# Reading a minibinder interface on a family 19 glycoside hydrolase

An exposed patch of hydrophobic side chains bordered by charges poses a double problem: a binder must cover the nonpolar surface without stranding polar groups away from water. This site, on a glycoside hydrolase family 19 catalytic domain-containing protein, was such a patch, formed largely by helices. Every structure and binding verdict here came from computation, not experiment.

Target sequence: MPTLYIPRVDEFVASFNQWAIPFGIDNDKRIAHYLAQVFHESGALRYVEEIASGAAYDTGAKAVALGNTPEKDGDGQRYKGRGYIQLTGLNNYKSFNASDLCTEDVLTHPEKVAKFPLNQVASMWFWESRKLNELADRDDGGMIGEDICRKITKIINGGQNGIANRLYLYRRFKKEFGL

Starting 94-residue minibinder: MKLTEKEERRRIRRQLFRFLIIFRVFLFGDDDDDEWDELIKEFRRRDAQGDDDDDEELFLRAFSLLFSKLKSSKIFPPPPSFLSLFRRFLRRRR

Here is the predicted structure of the unmutated complex.
């Protein structure tokens, strides 16, 4: 389990408290699932921006899946993963930019998605837009919850990368919330 | 939007509870601290039952325990967010 990046805890909790209700992340079951994914994706709040340049997303099938232009033009670098759940790709940035809760122009200034408070807002927007609240609601408090965590992981990650850590975090947060 | 004093107190309690949960998960072992366990249980009980009585005692216990753990983990002085919450809490004691 990665070491908590304590300097970011204050801004994480502040933006979580401000934005969780607007995005419906407002009961302990939804919160436990959200936190498990956020803390895994961010390396316990350390990373809010993809380390690599994003050039791998500029061309090819991955560029097309992300909505980046097929030719190498910097869209992969420009719209690399940012925020706690790593908002990635031109299509996602466009959709977030058009949302009522995005108060900045993130198409022109995508770097703002790695900064407070948009690093949380973008992550909660992605969560809601993929209907992950509704998926979390199917958790009955038993072993089905781990299957729900696996399903959420596939939507966020495209696979099961890091599933052992996500399940560990889910079980820890579930226990601490008294679920 | 302007909150009532009761709603603001509950919002502050939830902020502190989330700090406690995060630090519990990452700074403590799962089963090693009865004082943390009782503290977390009391936060959960108050939130579930809508009980706001003696939040001042609860907050003092929480801040004292967390400062002690931060010091023993070489994360001292406390993060500015704790100091801000503590100062907001002290203003409410007036």
């Amino acid at each position: 389990m990665p070491t908590l990046y304590i300097p970011r805890v204050d801004e994480f909790v502040a933006s979580f408290n401000q934005w969780a209700i607007p995005f419906g992340i407002d009961n302990d079951k939804r919160i436990a699932h959200y936190l498990a994914q956020v803390f895994h994706e961010s390396g316990a709040l350390r990373y809010v921006e993809e380390i690599a340049s994003g050039a791998a997303y500029d061309t090819g099938a991955k560029a097309v899946a992300l909505g980046n232009t097929p030719e190498k033009d910097g869209d992969g670098q420009r719209y690399k993963g940012r925020g706690y759940i790593q908002l990635t790709g031109l299509n996602n940035y466009k959709s977030f930019n058009a949302s009522d809760l995005c108060t900045e122009d993130v198409l022109t200034h995508p770097e703002k998605v790695a900064k407070f408070p948009l690093n949380q807002v973008a992550s909660m927007w992605f969560w809601e837009s993929r209907k992950l609240n509704e998926l979390a609601d199917r958790d009955d408090g038993g072993m089905i919850g781990e299957d729900i965590c696996r399903k959420i992981t596939k939507i966020i990650n495209g696979g099961q990368n890091g599933i052992a850590n996500r399940l560990y975090l889910y079980r820890r947060f579930k226990k601490e919330f008294g679920l | 939007m302007k909150l009532t004093e009761k709603e603001e107190r509950r919002r502050i309690r939830r902020q502190l509870f989330r700090f406690l949960i995060i630090f519990r998960v990452f700074l403590f072992g799962d089963d090693d601290d009865d004082e943390w366990d009782e503290l977390i249980k009391e936060f959960r009980r108050r939130d579930a039952q809508g009980d706001d009585d003696d939040d001042e005692e609860l907050f003092l216990r929480a801040f004292s325990l967390l400062f002690s753990k931060l010091k023993s983990s070489k994360i001292f002085p406390p993060p500015p967010s704790f100091l801000s919450l503590f100062r907001r809490f002290l203003r409410r004691r007036r």

The binder laid its first helix across the site. A script made each trial's swaps on the incumbent, the best design up to then.

## Trial 1: F17L+F19Y

With F17L+F19Y, computed binding stayed about level, and the starting design remained the incumbent. In helix 1, L17 gave up phenylalanine's contact with target F177, while Y19 still covered target V9 and V13 and added a hydrogen bond to D10. Loss and gain may have cancelled.

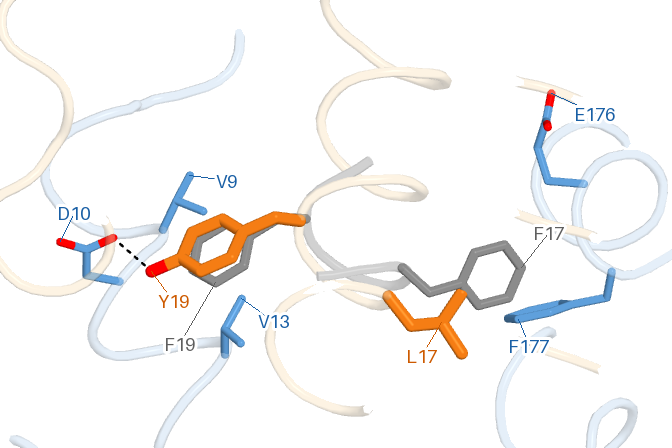
F19Y and F17L near target V9, D10, V13 and F177, with old side chains gray, new ones orange and target residues blue. Only one of the repeated predictions is pictured each time, with dashes for its possible hydrogen bonds; the text counts only contacts that most of the models share.

## Trial 2: R18H+V25L

R18H+V25L ranked worse and was dropped. Binder R18 had touched target F16 and hydrogen-bonded to N17, while binder V25 had rested against target R172 and F173. The variant could not be placed reliably, leaving the cause unclear.

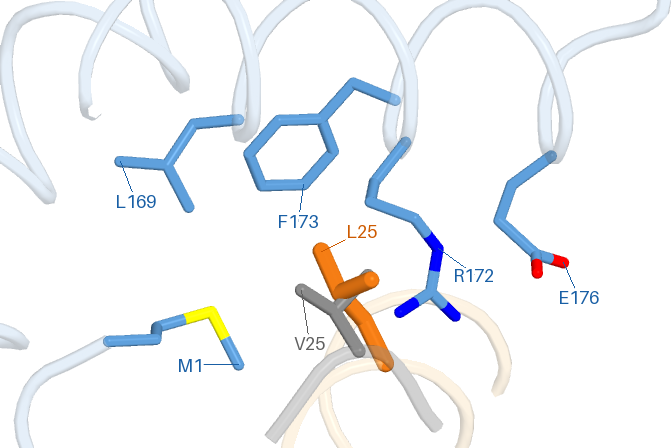
V25L near target L169, R172, F173 and E176.

## Trial 3: Q15M+F26A

Q15M+F26A was predicted to weaken binding and was discarded. Binder Q15 had touched target N17, and binder F26 had nestled among target M1, L4, F39, A44 and L169. Removing that ring plausibly left a cavity, but the new pose was uncertain and neither swap was isolated.

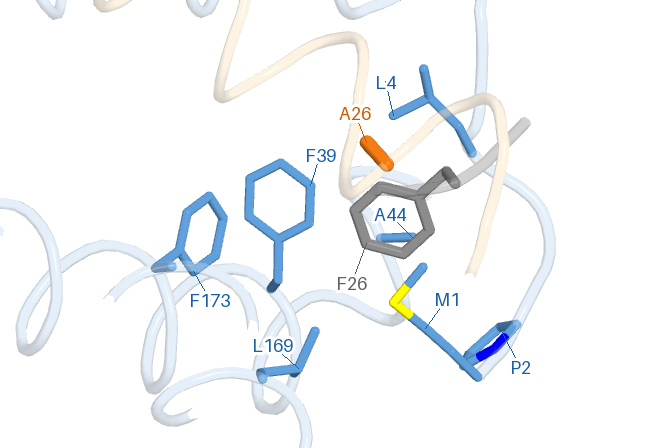
F26A among target M1, L4, F39, A44 and L169.

## Trial 4: F19S+S73E

F19S+S73E ranked better and became the incumbent. Binder position 19 traded hydrophobic contact with target V9 and V13 for a serine hydrogen bond to N17, and binder R18 found a salt bridge with target D28. Position 73, in helix 3, made no lasting contact before or after, but the credit could not be divided.

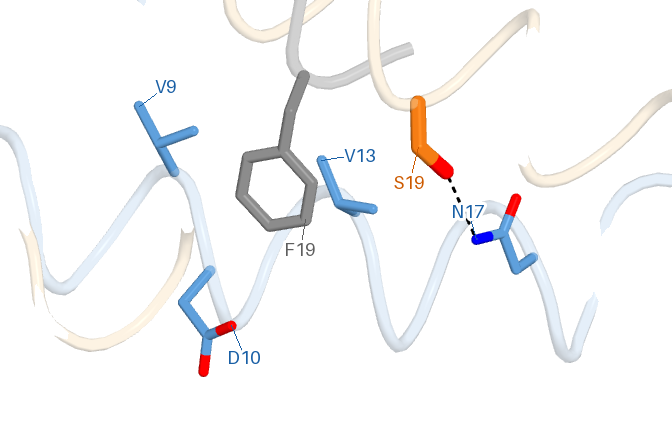
F19S near target V9, D10, V13 and N17.

## Trial 5: I21W+D30V

Computed binding fell sharply with I21W+D30V, which was rejected. Binder I21 had fitted against target F173, E176 and F177, and the binder's loop residue D30 against target Y168. No dependable pose emerged; tryptophan may have been too bulky, or the loop may have needed its charge.

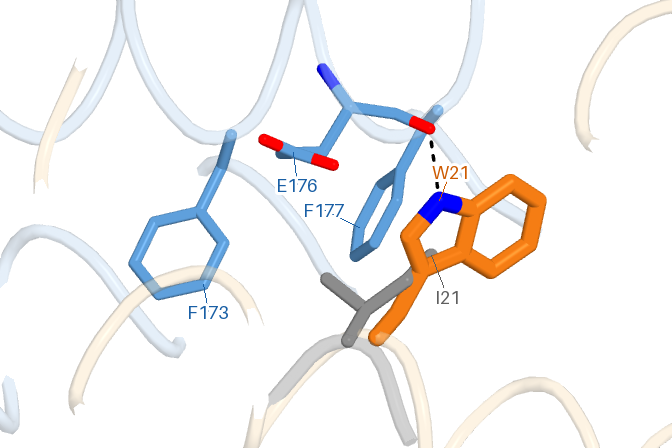
I21W beside target F173, E176 and F177.

## Trial 6: Q15F+F86L

Q15F+F86L was computed to be strongly unfavorable, so the incumbent stayed. Binder Q15 had hydrogen-bonded to the backbone of target N17, which a phenyl ring cannot do. F86, in binder helix 4, had no stable target contact but might have supported the fold. The variant's placement was too doubtful to decide.

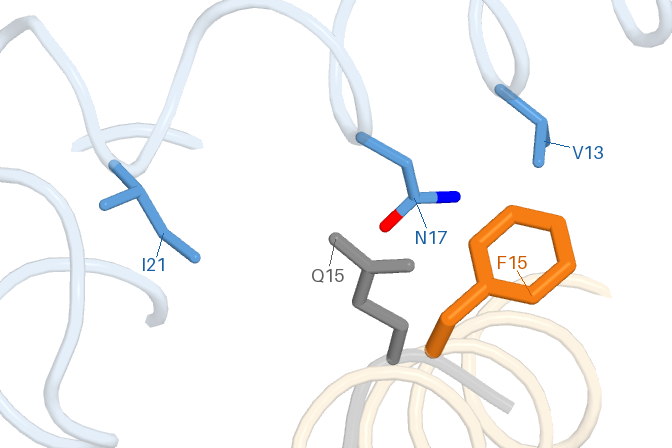
Q15F near target V13, N17 and I21.

## Trial 7: R24M

R24M ranked about even and was not kept. The binder's arginine had paired with target E176 while sitting near the like charge of R172. Methionine only grazed R172, so removing an attraction and a repulsion together may have balanced out.

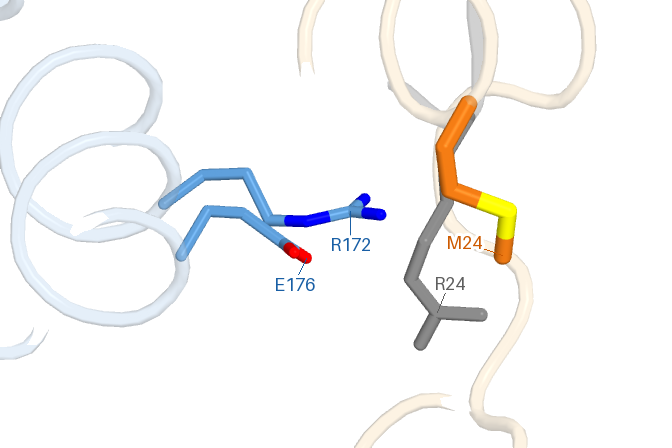
R24M near target R172 and E176.

## Trial 8: R18Y

R18Y was predicted to strengthen binding and was carried forward. Binder R18 had bridged to target D28 and touched I31 and F177; in a shifted pose, tyrosine lay against target V13, F16 and F177. An aromatic ring apparently suited these nonpolar neighbors well enough to outweigh the lost salt bridge.

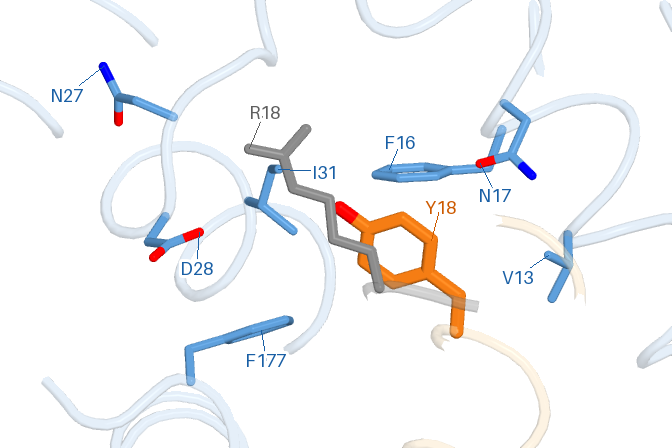
R18Y among target V13, F16, D28, I31 and F177.

## Trial 9: F17Y

F17Y left computed binding essentially unchanged, and the incumbent stood. The binder's ring stayed on target F177, and its new hydroxyl reached D28. The pose moved, however, and binder Y18 left target V13, perhaps offsetting the new hydrogen bond.

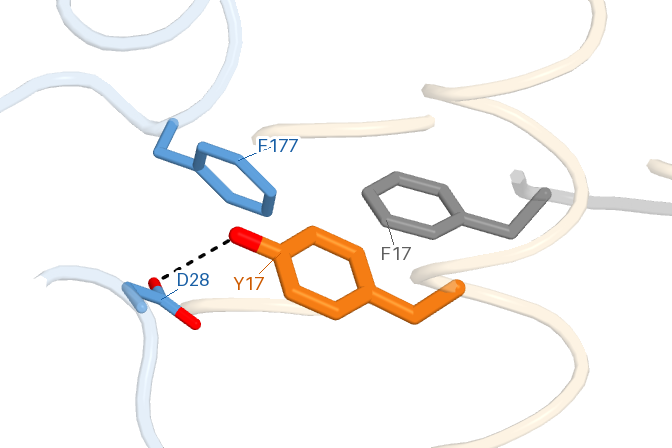
F17Y beside target D28 and F177.

## Trial 10: Q15A+F23W

Computed binding went up with Q15A+F23W, making it the incumbent. Binder A15 gave up glutamine's hydrogen bond to the target A14 backbone and settled against target I21. Binder W23 kept target I6 and V9, left L4, and reached D10 and V13. As the pose shifted, binder R11 gained a salt bridge with target D26. A smaller side chain and a broader ring may have reseated the helix together.

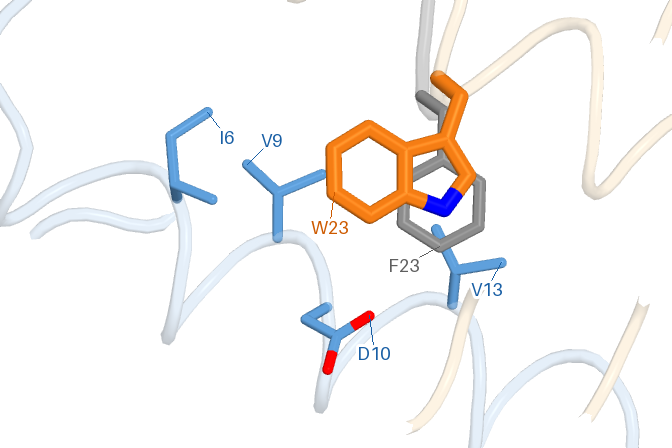
F23W near target I6, V9, D10 and V13, with the old binder laid onto the new pose.

## Trial 11: F26A

F26A alone was computed to be unfavorable and was set aside. The binder's phenylalanine had spanned target Y5, V9, F39 and L45, whereas alanine reached only V9. This pocket appeared to need a large hydrophobic group, consistent with trial 3.

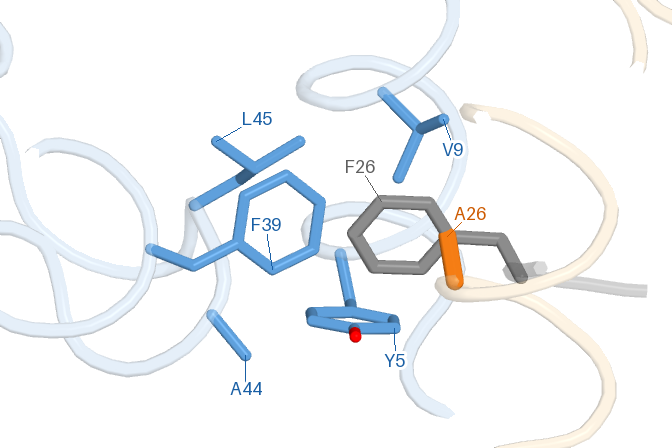
F26A among target Y5, V9, F39 and L45.

## Trial 12: L60R

L60R ranked worse and was dropped. Neither side chain at this position in binder helix 3 held a target contact, so direct interactions did not explain the result. A charge may have disturbed the binder's own packing.

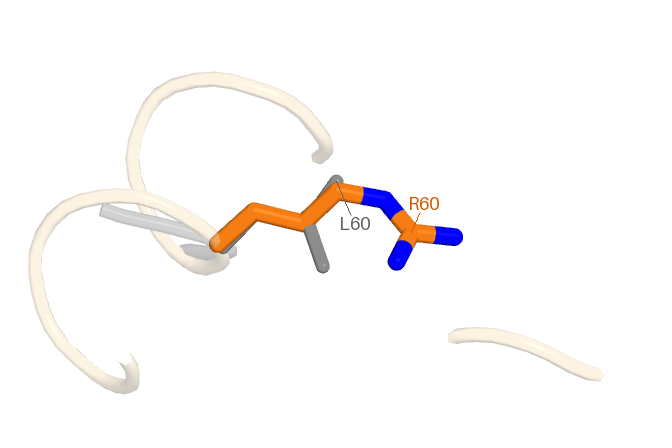
L60R, with the old binder laid onto the new pose and no target residue close enough to draw.

## Trial 13: G29P

Computed binding went down with G29P, and the incumbent remained. The binder's loop kept its backbone hydrogen bond to target R172 and added another to Y168, but binder R11 lost its salt bridge and W23 left target V13. Rigid proline may have displaced the preceding helix.

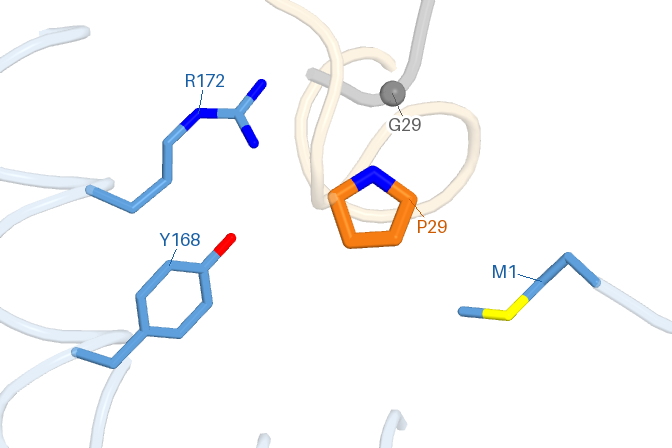
G29P near target M1, Y168 and R172.

## Trial 14: F17Y+F86Q

F17Y+F86Q was predicted to weaken binding and was discarded. Binder F17 had drifted out of contact, and Y17 reached target D28 and F177, but binder R11 and A15 lost target I21. Position 86 stayed off the interface. Since F17Y was neutral earlier, suspicion fell on F86Q, although the incumbent had since changed.

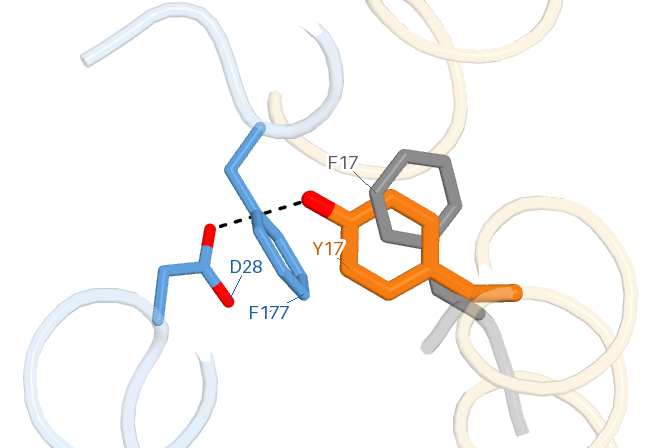
F17Y beside target D28 and F177.

## Trial 15: F26L+G29N

F26L+G29N ranked worse and was not adopted. Binder L26 kept target V9 and F39 and gained A44, but lost Y5 and L45. Binder N29 lacked glycine's backbone hydrogen bond to target R172. Poorer pocket filling or an altered loop could have been responsible.

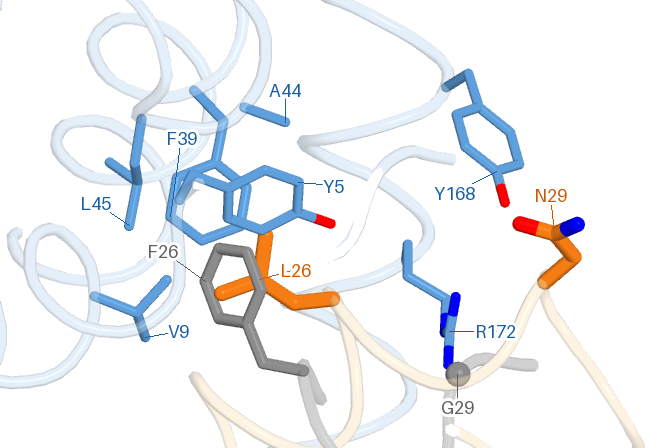
F26L and G29N near target Y5, V9, F39, L45 and R172.

## Trial 16: R11K+L85T

R11K+L85T was predicted to weaken binding greatly and was rejected. In helix 1, binder R11 had leaned on target I21, hydrogen-bonded to its backbone and paired with D26; lysine merely brushed target N17. In helix 4, T85 lost leucine's contact with that same asparagine. Both losses may have mattered, and preserving the charge had not preserved arginine's network.

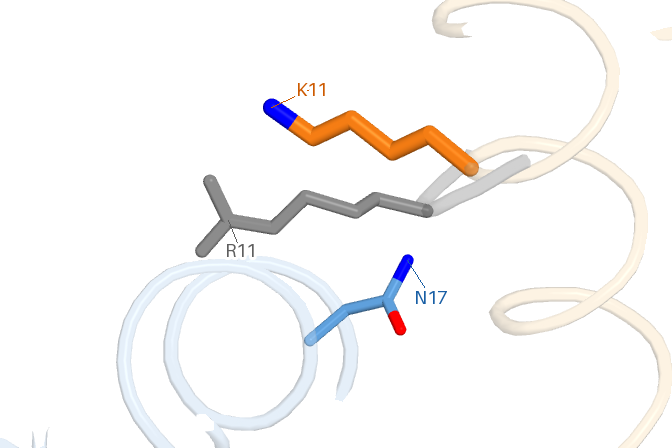
R11K near target N17, with the old binder laid onto the new pose.

## Trial 17: E73Q

E73Q was computed to be unfavorable, leaving the incumbent in place. The binder's glutamate had only skimmed target M1, and glutamine made no persistent contact. Local contacts explained little, though binder R11 lost its salt bridge, and longer-range electrostatics may have contributed.

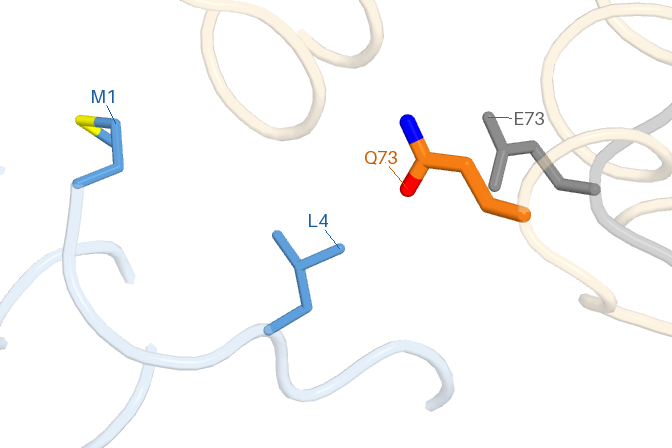
E73Q near target M1 and L4.

## Trial 18: R11H+I75L

R11H+I75L ranked far worse and was dropped. The binder's loop residue L75 touched target I6 as isoleucine had, while binder H11 scarcely reached target I21 and lost arginine's polar bonds. That suggested position 11 as the likelier cause, without isolating it.

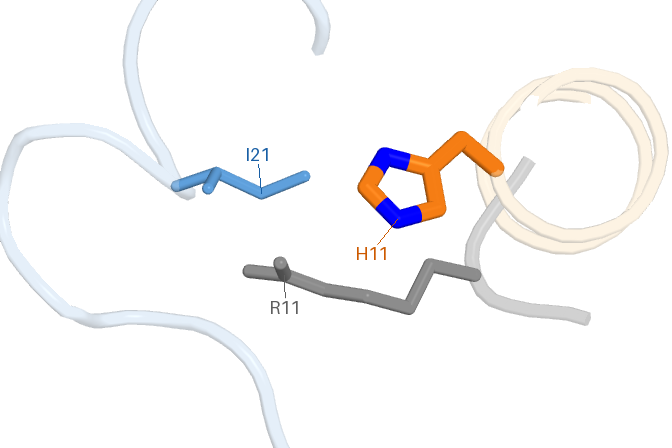
R11H near target I21, with the old binder laid onto the new pose.

## The resulting design

The best design came from trial 10 and carried Q15A+R18Y+F19S+F23W+S73E. It ranked far better than the start, with a confidently predicted interface.

Final sequence: MKLTEKEERRRIRRALFYSLIIWRVFLFGDDDDDEWDELIKEFRRRDAQGDDDDDEELFLRAFSLLFSKLKSEKIFPPPPSFLSLFRRFLRRRR

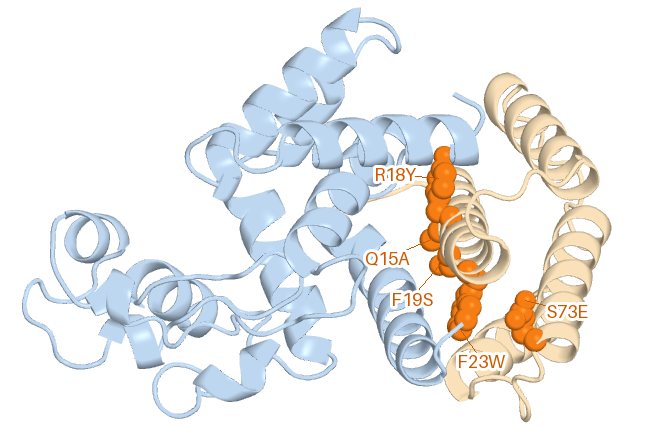
The final complex, with the target pale blue, the binder pale orange and side chains differing from the start as orange spheres.

## What this target wants

The predictions favored a hydrophobic helix face with well-placed rings: binder Y18 against target I31 and F177, binder F26 in the pocket around target F39, and binder W23 across target I6, V9 and V13. Aliphatic binder I21 and I22 completed that face. Small A15 and polar S19 fitted alongside, although they, like W23, arrived in paired swaps.

At the edges, the models favored arginine at binder position 11 for target I21 and D26, glycine at 29 beside target R172, and glutamate over glutamine at 73. Binder D30 and R44 supplied salt bridges, and S81 hydrogen-bonded to target D10. Binder positions 17 and 24 tolerated some change.

The predictions argued against shrinking binder F26, putting proline at 29 or charging L60. Evidence from paired swaps also cautioned against replacing R11 or F86 and against added bulk at 15 or 21.